Engineer: The target is a peptidase S24/S26A/S26B/S26C domain-containing protein from an Actinomycetes bacterium: MTALTTIQIIGPSMEPCLRNNDVWVAKPGKVAHPGQIIVFREPGRPELLSVKRIDRATTDGWWVVADNPVGAIDSEQFGAVPFDAVVARLLFRIRPLFRRS

The starting minibinder is: DGEVVIYPYPERFYEDGEEPLGLLLPLTVKSEKELKSIIKSILKILKKNLDYESAKYKVTYIDDKTVNVLFILKLKPKN

The predicted pose of the binder on its target:
Amino acid sequence: MTALTTIQIIGPSMEPCLRNNDVWVAKPGKVAHPGQIIVFREPGRPELLSVKRIDRATTDGWWVVADNPVGAIDSEQFGAVPFDAVVARLLFRIRPLFRRS
Amino acid sequence: DGEVVIYPYPERFYEDGEEPLGLLLPLTVKSEKELKSIIKSILKILKKNLDYESAKYKVTYIDDKTVNVLFILKLKPKN
């Protein structure tokens, strides 16, 4: 039951690292560390699966930030992500096959 | 914005006695040649990024140009 999963990225908030429609391999689970990109249930909107980068730990959970701050919704808007709300962490991209960065 | 769609691994494809790692990837392809080329390239990416003993894949056709490819990896035992 320690399967990896594939995820499709929606939207521009994590450019340039993640672009709309990118497909990544992610590791399910709640283990994560600062600097990693996580999939999580957004505070206040738990049916929404969001993706952002961990900036730092706080007592209430992970403080997350968008790599592309223009119009982004991150912990500045919804606060810390509870540690139990983490769904997966991103590992590597598999689509598109080629991109310079 | 910043949302994801998850393609979950269906547990019913596990083989008995293995701890497999499965990745489901839907693809739209123009030909069988393109499909095989994409699979070969993805297997190279998987090998570069994951430490596994073996890999195999299964192709399920949705229509002439749309397929689901399930990559099944047997991970190396942890120390």

Analyst: All structures and binding changes here are computed predictions, unconfirmed by measurement.

Engineer: What happens with E3M and E11F in the binder?

Analyst: The pair is predicted to be strongly damaging. Both positions are in loops. Glu3 makes a backbone hydrogen bond with target Ile10 and leans against target Leu48, while Glu11 has no lasting contact. The variant cannot be placed reliably on the target, and the blame cannot be divided between its mutations.

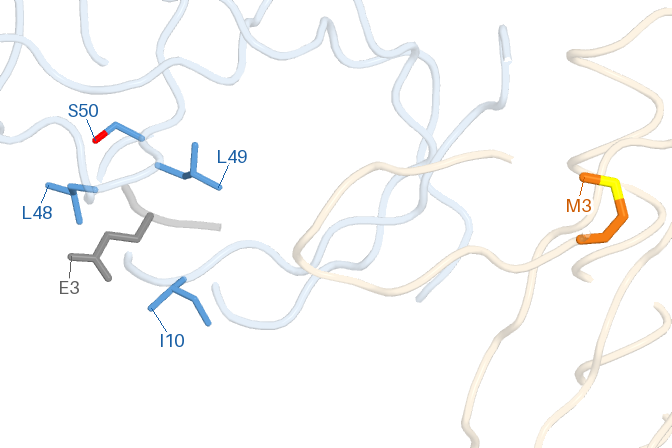
E3M overlaid on the baseline pose, with the old side chain gray, the new one orange and target Ile10, Leu48, Leu49 and Ser50 blue. The close-ups each come from a single predicted structure, whose polar contacts are dashed; the description keeps to bonds found in a majority of the models.

Engineer: What about I45W, in the helix?

Analyst: It is predicted to be highly deleterious. Ile45 rests against target Phe92 and Ile94, and with tryptophan no dependable complex emerges. That patch is hydrophobic, so the difficulty may lie in fitting a much larger ring into this particular design.

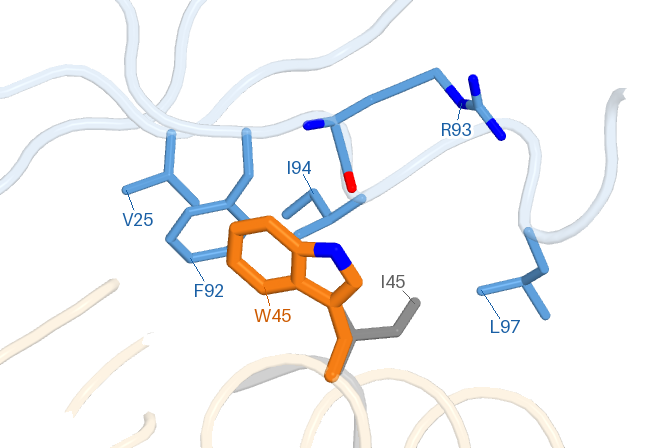
I45W overlaid on the baseline pose, near target Phe92, Ile94 and Leu97.

Engineer: And V4F with L50M?

Analyst: Together they are predicted to be severely damaging. Val4, in the first strand, nestles among target Val39, Leu49 and Val51, and binder Leu50, in a loop, touches target Leu4 and Phe92. The variant's binding mode is uncertain. Phenylalanine may crowd the valine site, though methionine could contribute.

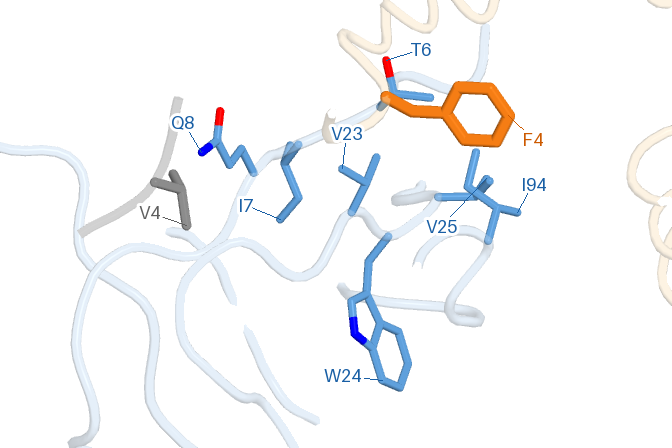
V4F overlaid on the baseline pose, with target Ile7, Val23 and Val25.

Engineer: How does V4L fare alone?

Analyst: It too is predicted to be strongly deleterious. Without a reliable complex, neither Val4's packing nor its backbone bond to target Leu49 can be assumed to survive. Leucine is also hydrophobic, which suggests that valine's small size or strand-favoring beta branch matters.

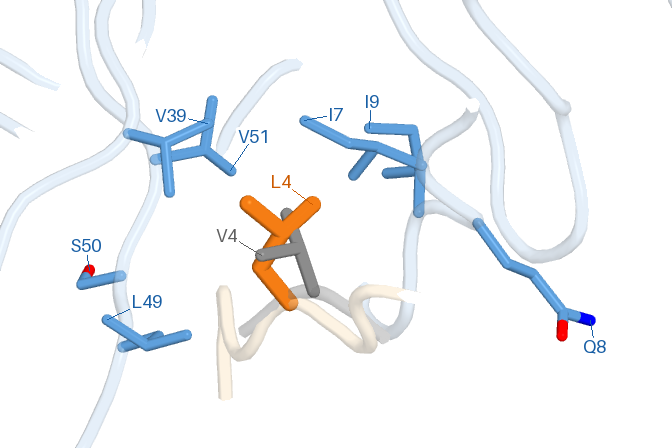
V4L among target Val39, Leu49 and Val51.

Engineer: What does L23E do in the second strand?

Analyst: It is predicted to be damaging. Leu23 lies against target Leu4, Thr5, Thr6 and Val25, whereas the glutamate variant has no clear placement. Burying a charge on this uncharged surface would probably cost hydration without supplying a partner.

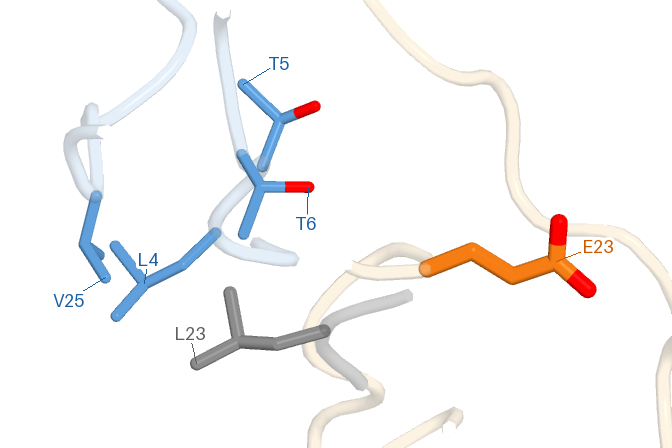
L23E overlaid on the baseline pose, beside target Leu4, Thr5, Thr6 and Val25.

Engineer: Suppose V5I, I38D and N49E come together.

Analyst: That combination is predicted to be neutral, so the starting design remains the baseline. Ile5 keeps valine's backbone bond to target Gln8 and its contact with target Ile10. In the helix, Asp38 forms a salt bridge with target Arg95, which Ile38 only grazes, and Glu49 meets target Phe92 as Asn49 does. The added charge pair comes with no net gain.

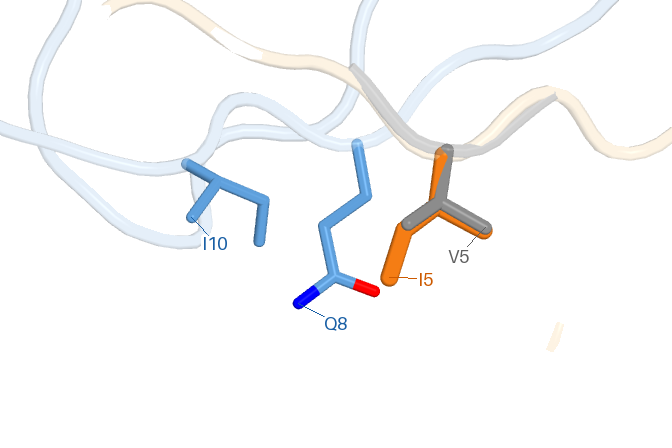
V5I beside target Gln8 and Ile10.

Engineer: What about L27F plus N49A?

Analyst: This variant is predicted to be deleterious. Leu27, in the second strand, lies along target Arg95, and binder Asn49 against target Phe92. With one enlarged and the other trimmed, the complex becomes uncertain, and either mutation could be responsible.

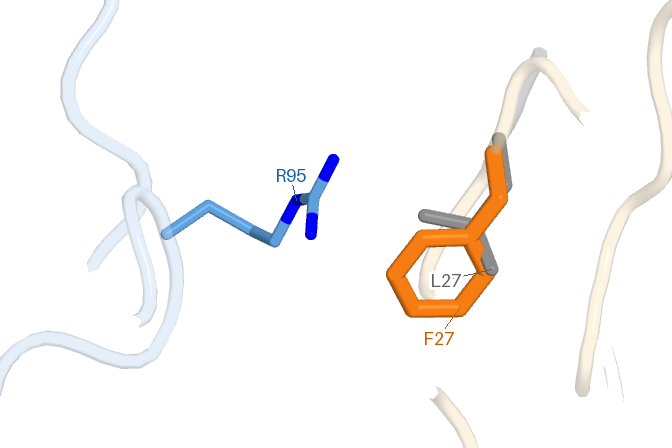
L27F overlaid on the baseline pose, next to target Arg95.

Engineer: And V5H?

Analyst: Histidine is predicted to be tolerated, though it is not carried forward. Valine's contact with target Ile10 disappears, but the backbone bond to target Gln8 persists. This strand position seems to contribute mainly through its main chain.

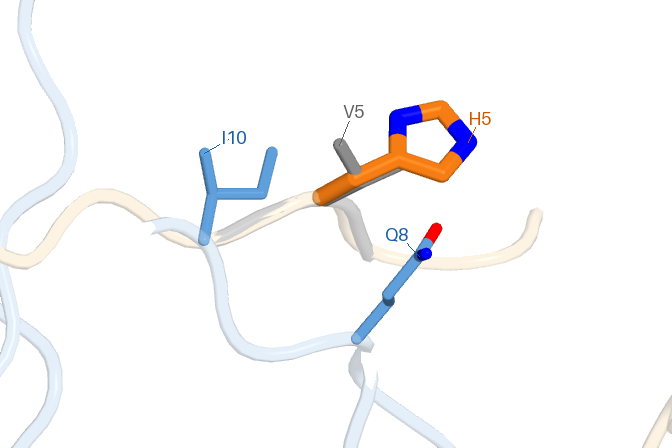
V5H with target Gln8 and Ile10.

Engineer: How do V4F, I6V and L46E behave together?

Analyst: They are predicted to be highly damaging, leaving no trustworthy complex. Besides enlarging Val4, they shorten Ile6, which touches target Thr5, Ile7 and Leu49, and put a charge where the helix's Leu46 meets target Phe92. Each could plausibly disturb hydrophobic packing, but none is isolated here.

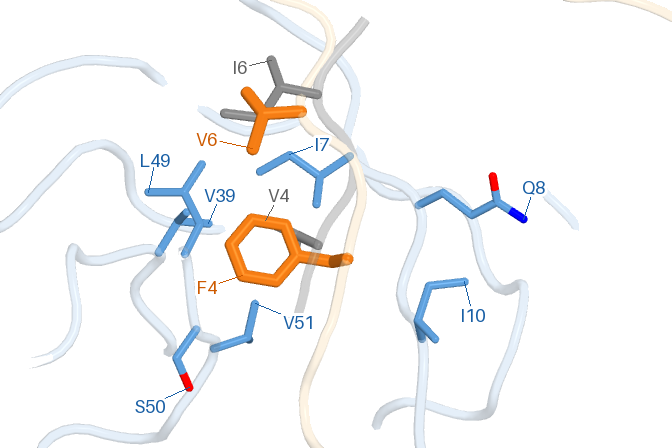
V4F and I6V near target Ile7, Val39, Leu49 and Val51.

Engineer: What does I6S do by itself?

Analyst: It is predicted to be deleterious. Serine's contacts cannot be assigned with confidence, but such a small polar group is unlikely to cover target Ile7 and Leu49 as isoleucine does. The first strand appears to need nonpolar bulk here.

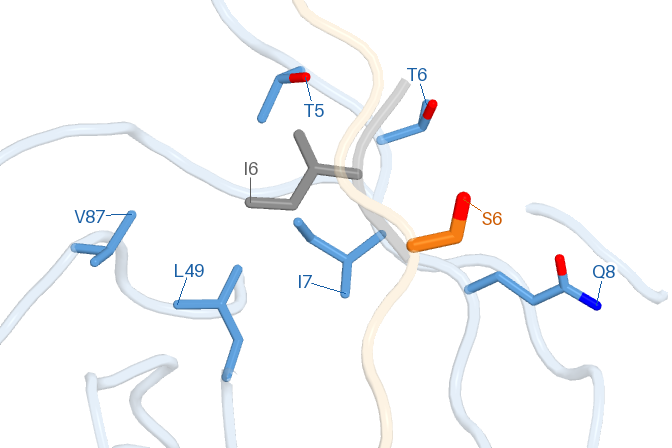
I6S near target Thr5, Ile7 and Leu49.

Engineer: And I38Y, in the helix?

Analyst: That mutation is predicted to be strongly advantageous, and the variant becomes the baseline. Where Ile38 only brushes target Arg95, Tyr38 settles against target Leu97, probably because its longer aromatic side chain can reach that hydrophobic surface.

The binder's N-terminus also rearranges. Gly2 loses its backbone bonds to target Ile10 and Val51. Glu3 takes over from Val4 in pairing with the backbone of target Leu49, and gains a hydrogen bond to target Ser13 and contact with target Ser50. The benefit may therefore be partly indirect.

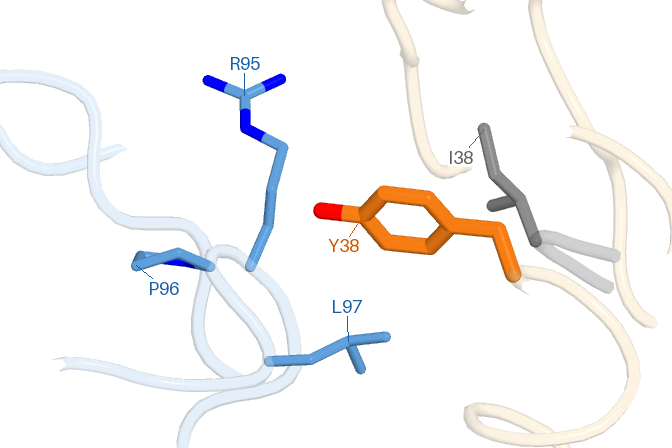
I38Y beside target Arg95, Pro96 and Leu97.

Engineer: What does E3D do to that baseline?

Analyst: It is predicted to be damaging. Binder Glu3 now engages several target residues: it pairs backbones with Ile10 and Leu49, hydrogen-bonds to Ser13 and the Val51 backbone, and forms a salt bridge with Lys52. Asp3 retains only the salt bridge. Charge alone seems insufficient, with glutamate's extra methylene probably providing the necessary reach.

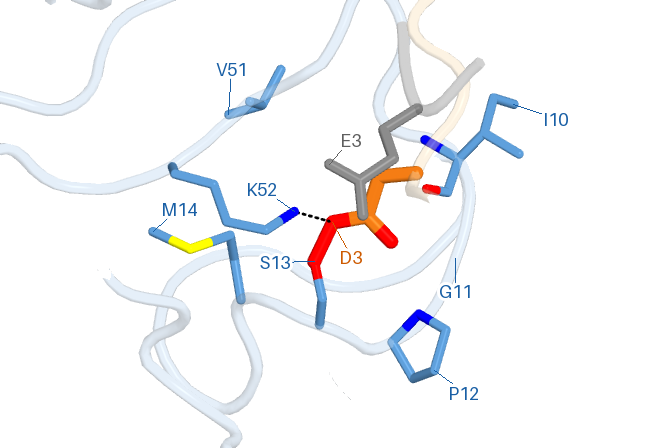
E3D among target Ile10, Ser13, Val51 and Lys52.

Engineer: What about L21N with I45W?

Analyst: The pair is predicted to be beneficial, and both mutations enter the baseline. In the second strand, Leu21's packing against target Ala3 and Leu4 gives way to a hydrogen bond from Asn21 to the backbone of that Leu4. Trp45 keeps isoleucine's contact with target Phe92, adds target Leu97 and hydrogen-bonds to the backbone of target Arg93. An indole offers both a broad nonpolar face and a donor. Meanwhile, binder Glu3 loses some contacts around target Leu49 to Val51.

Since I45W alone is strongly damaging in the starting design, its fit may depend on Tyr38, Asn21 or both. Neither new mutation can take sole credit.

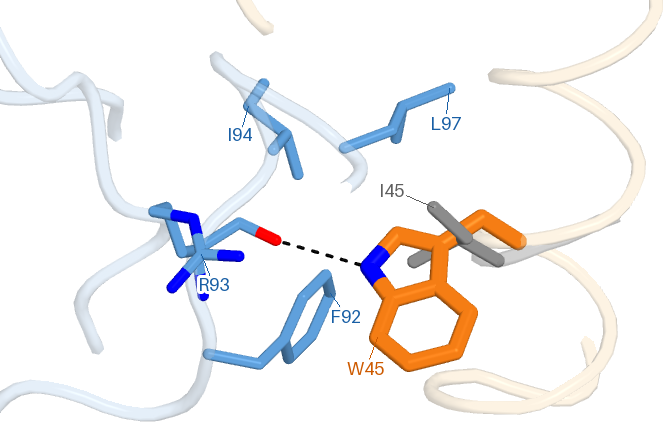
I45W with target Phe92, Arg93, Ile94 and Leu97.

Engineer: How does L25V fare in the second strand?

Analyst: It is predicted to be neutral, and the baseline stands. The shorter side chain still touches target Ile94 and Arg95 but gives up target Val23. Binder Pro26 picks up that contact, which may compensate.

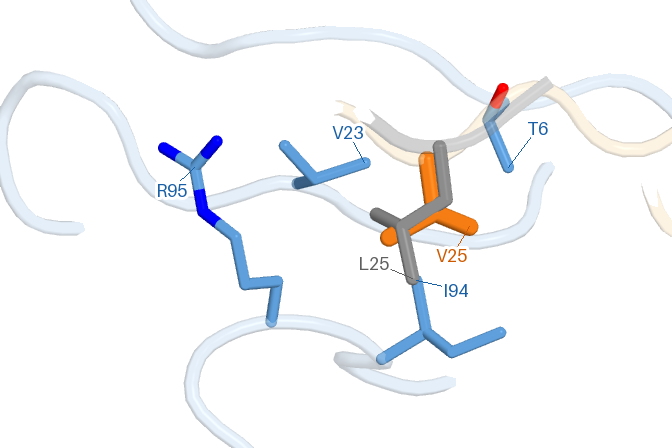
L25V near target Val23, Ile94 and Arg95.

Engineer: And L25V combined with S31D and L75F?

Analyst: This set is predicted to be advantageous, and all three are carried forward. Binder Val25 again keeps target Ile94 and Arg95. In the loops, neither Ser31 nor Asp31 has a persistent contact, while Phe75 meets target Leu4 in place of Leu75's contact with target Met1. Binder Glu3 also recovers its lost interactions. With L25V neutral alone, the gain presumably involves one or both loop mutations.

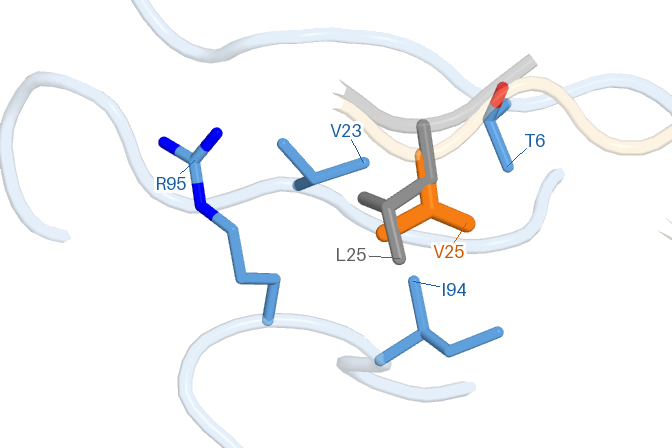
L25V with target Thr6, Val23, Ile94 and Arg95.

Engineer: What happens with N49T, in the helix?

Analyst: Threonine is predicted to be severely deleterious. It touches target Phe92 just as asparagine does. Elsewhere, binder Asn21 loses a hydrogen bond to the backbone of target Ala3, and binder Pro26 gains contact with target Val23. Those shifts hardly explain so large an effect. One possibility is that a beta-branched residue suits this part of the helix poorly.

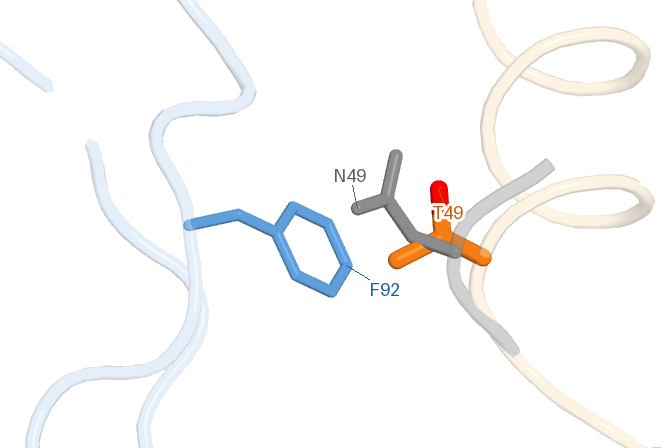
N49T next to target Phe92.

Engineer: What about Y7F, S41Q and F75L?

Analyst: They are predicted to be tolerated, leaving the baseline unchanged. In the first strand, Phe7 loses tyrosine's hydrogen bond to target Gln8, keeps the backbone bonds to target Thr5 and Thr6, and adds contact with target Ile7 and Val23. In the helix, Gln41, like serine, only skims the target, and Leu75 retains little of Phe75's contact with target Leu4. Gains and losses may cancel, but Phe75 looks dispensable in this company.

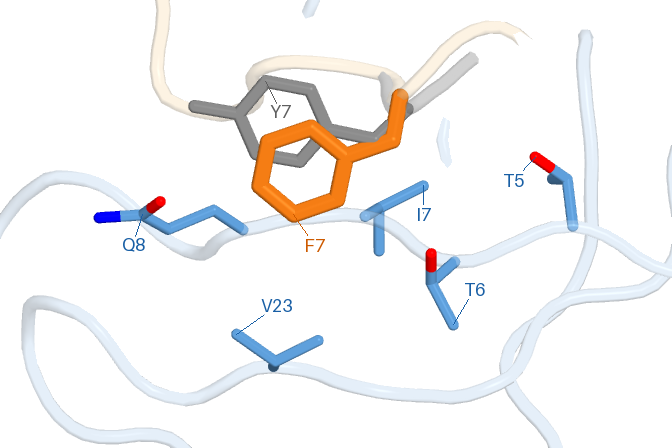
Y7F among target Thr6, Ile7, Gln8 and Val23.

Engineer: And V4P with L50F?

Analyst: That variant is predicted to be strongly damaging, with no well-defined bound arrangement. In the baseline, Val4 fits among target Ile7, Val39 and Val51, and Leu50 spans target Leu4 and Phe92. Proline restricts the backbone and could distort the strand, while phenylalanine could crowd its neighbors. Their effects cannot be separated.

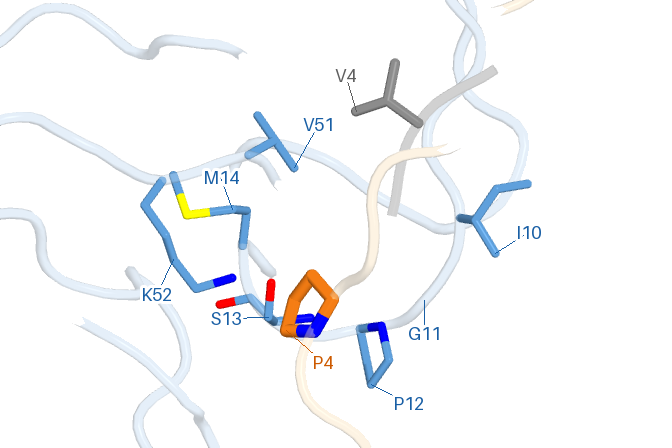
V4P overlaid on the baseline pose, with target Ile10, Ser13 and Val51.

Engineer: How do L23E and W45L fare?

Analyst: They are predicted to be highly deleterious, and the binder's placement becomes unreliable. Glutamate again replaces the leucine facing target Leu4 and Val25. Leu45 lacks the indole that reaches from target Phe92 to Leu97 and bonds to the backbone of target Arg93. L23E is already damaging alone in the starting design, so the share due to W45L is unclear.

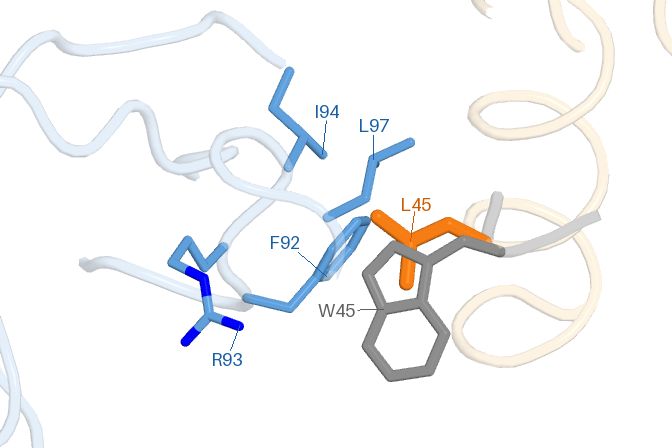
W45L beside target Phe92, Arg93 and Leu97.

Engineer: Which design comes out best overall?

Analyst: The one carrying L21N, L25V, S31D, I38Y, I45W and L75F. Together these are predicted to be strongly beneficial relative to the start, and the interface is modelled with confidence. Its sequence is: DGEVVIYPYPERFYEDGEEPNGLLVPLTVKDEKELKSYIKSILKWLKKNLDYESAKYKVTYIDDKTVNVLFILKFKPKN

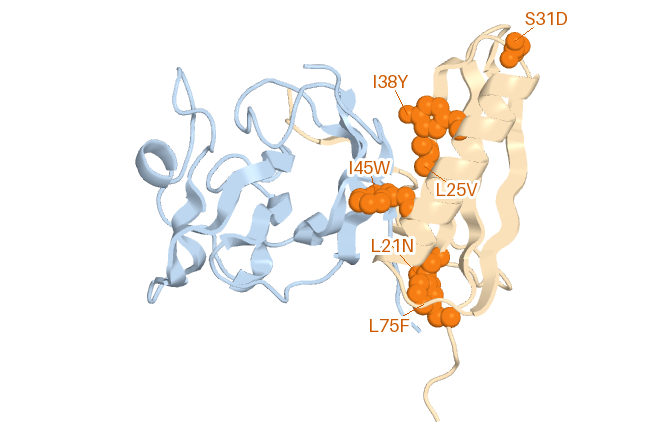
The whole final complex, with the target pale blue, the binder pale orange and side chains that differ from the start as orange spheres.

Engineer: So what does this target want from a binder?

Analyst: The predictions favor backbone pairing from binder positions 3, 5 and 7 to target Ile10, Gln8 and Thr6. Along that stretch of the binder, they prefer a long acidic Glu3, a compact Val4 and a hydrophobic Ile6, with more freedom at position 5 and perhaps 7. In the second strand, they favor nonpolar Leu23 and accept leucine or valine at 25.

The target's Phe92, Ile94 and Leu97 patch is best covered by a hydrophobic helix face. Binder Tyr38 gives the clearest single predicted gain, and it is joined there by Ile42, Leu46 and Trp45, the last favored only in designs that also have Tyr38 and Asn21.

The predictions argue against shortening Glu3, enlarging Val4, putting serine at 6, introducing glutamate at 23 or placing threonine at 49. Even conservative mutations can be costly here, so length and shape deserve as much attention as charge and hydrophobicity.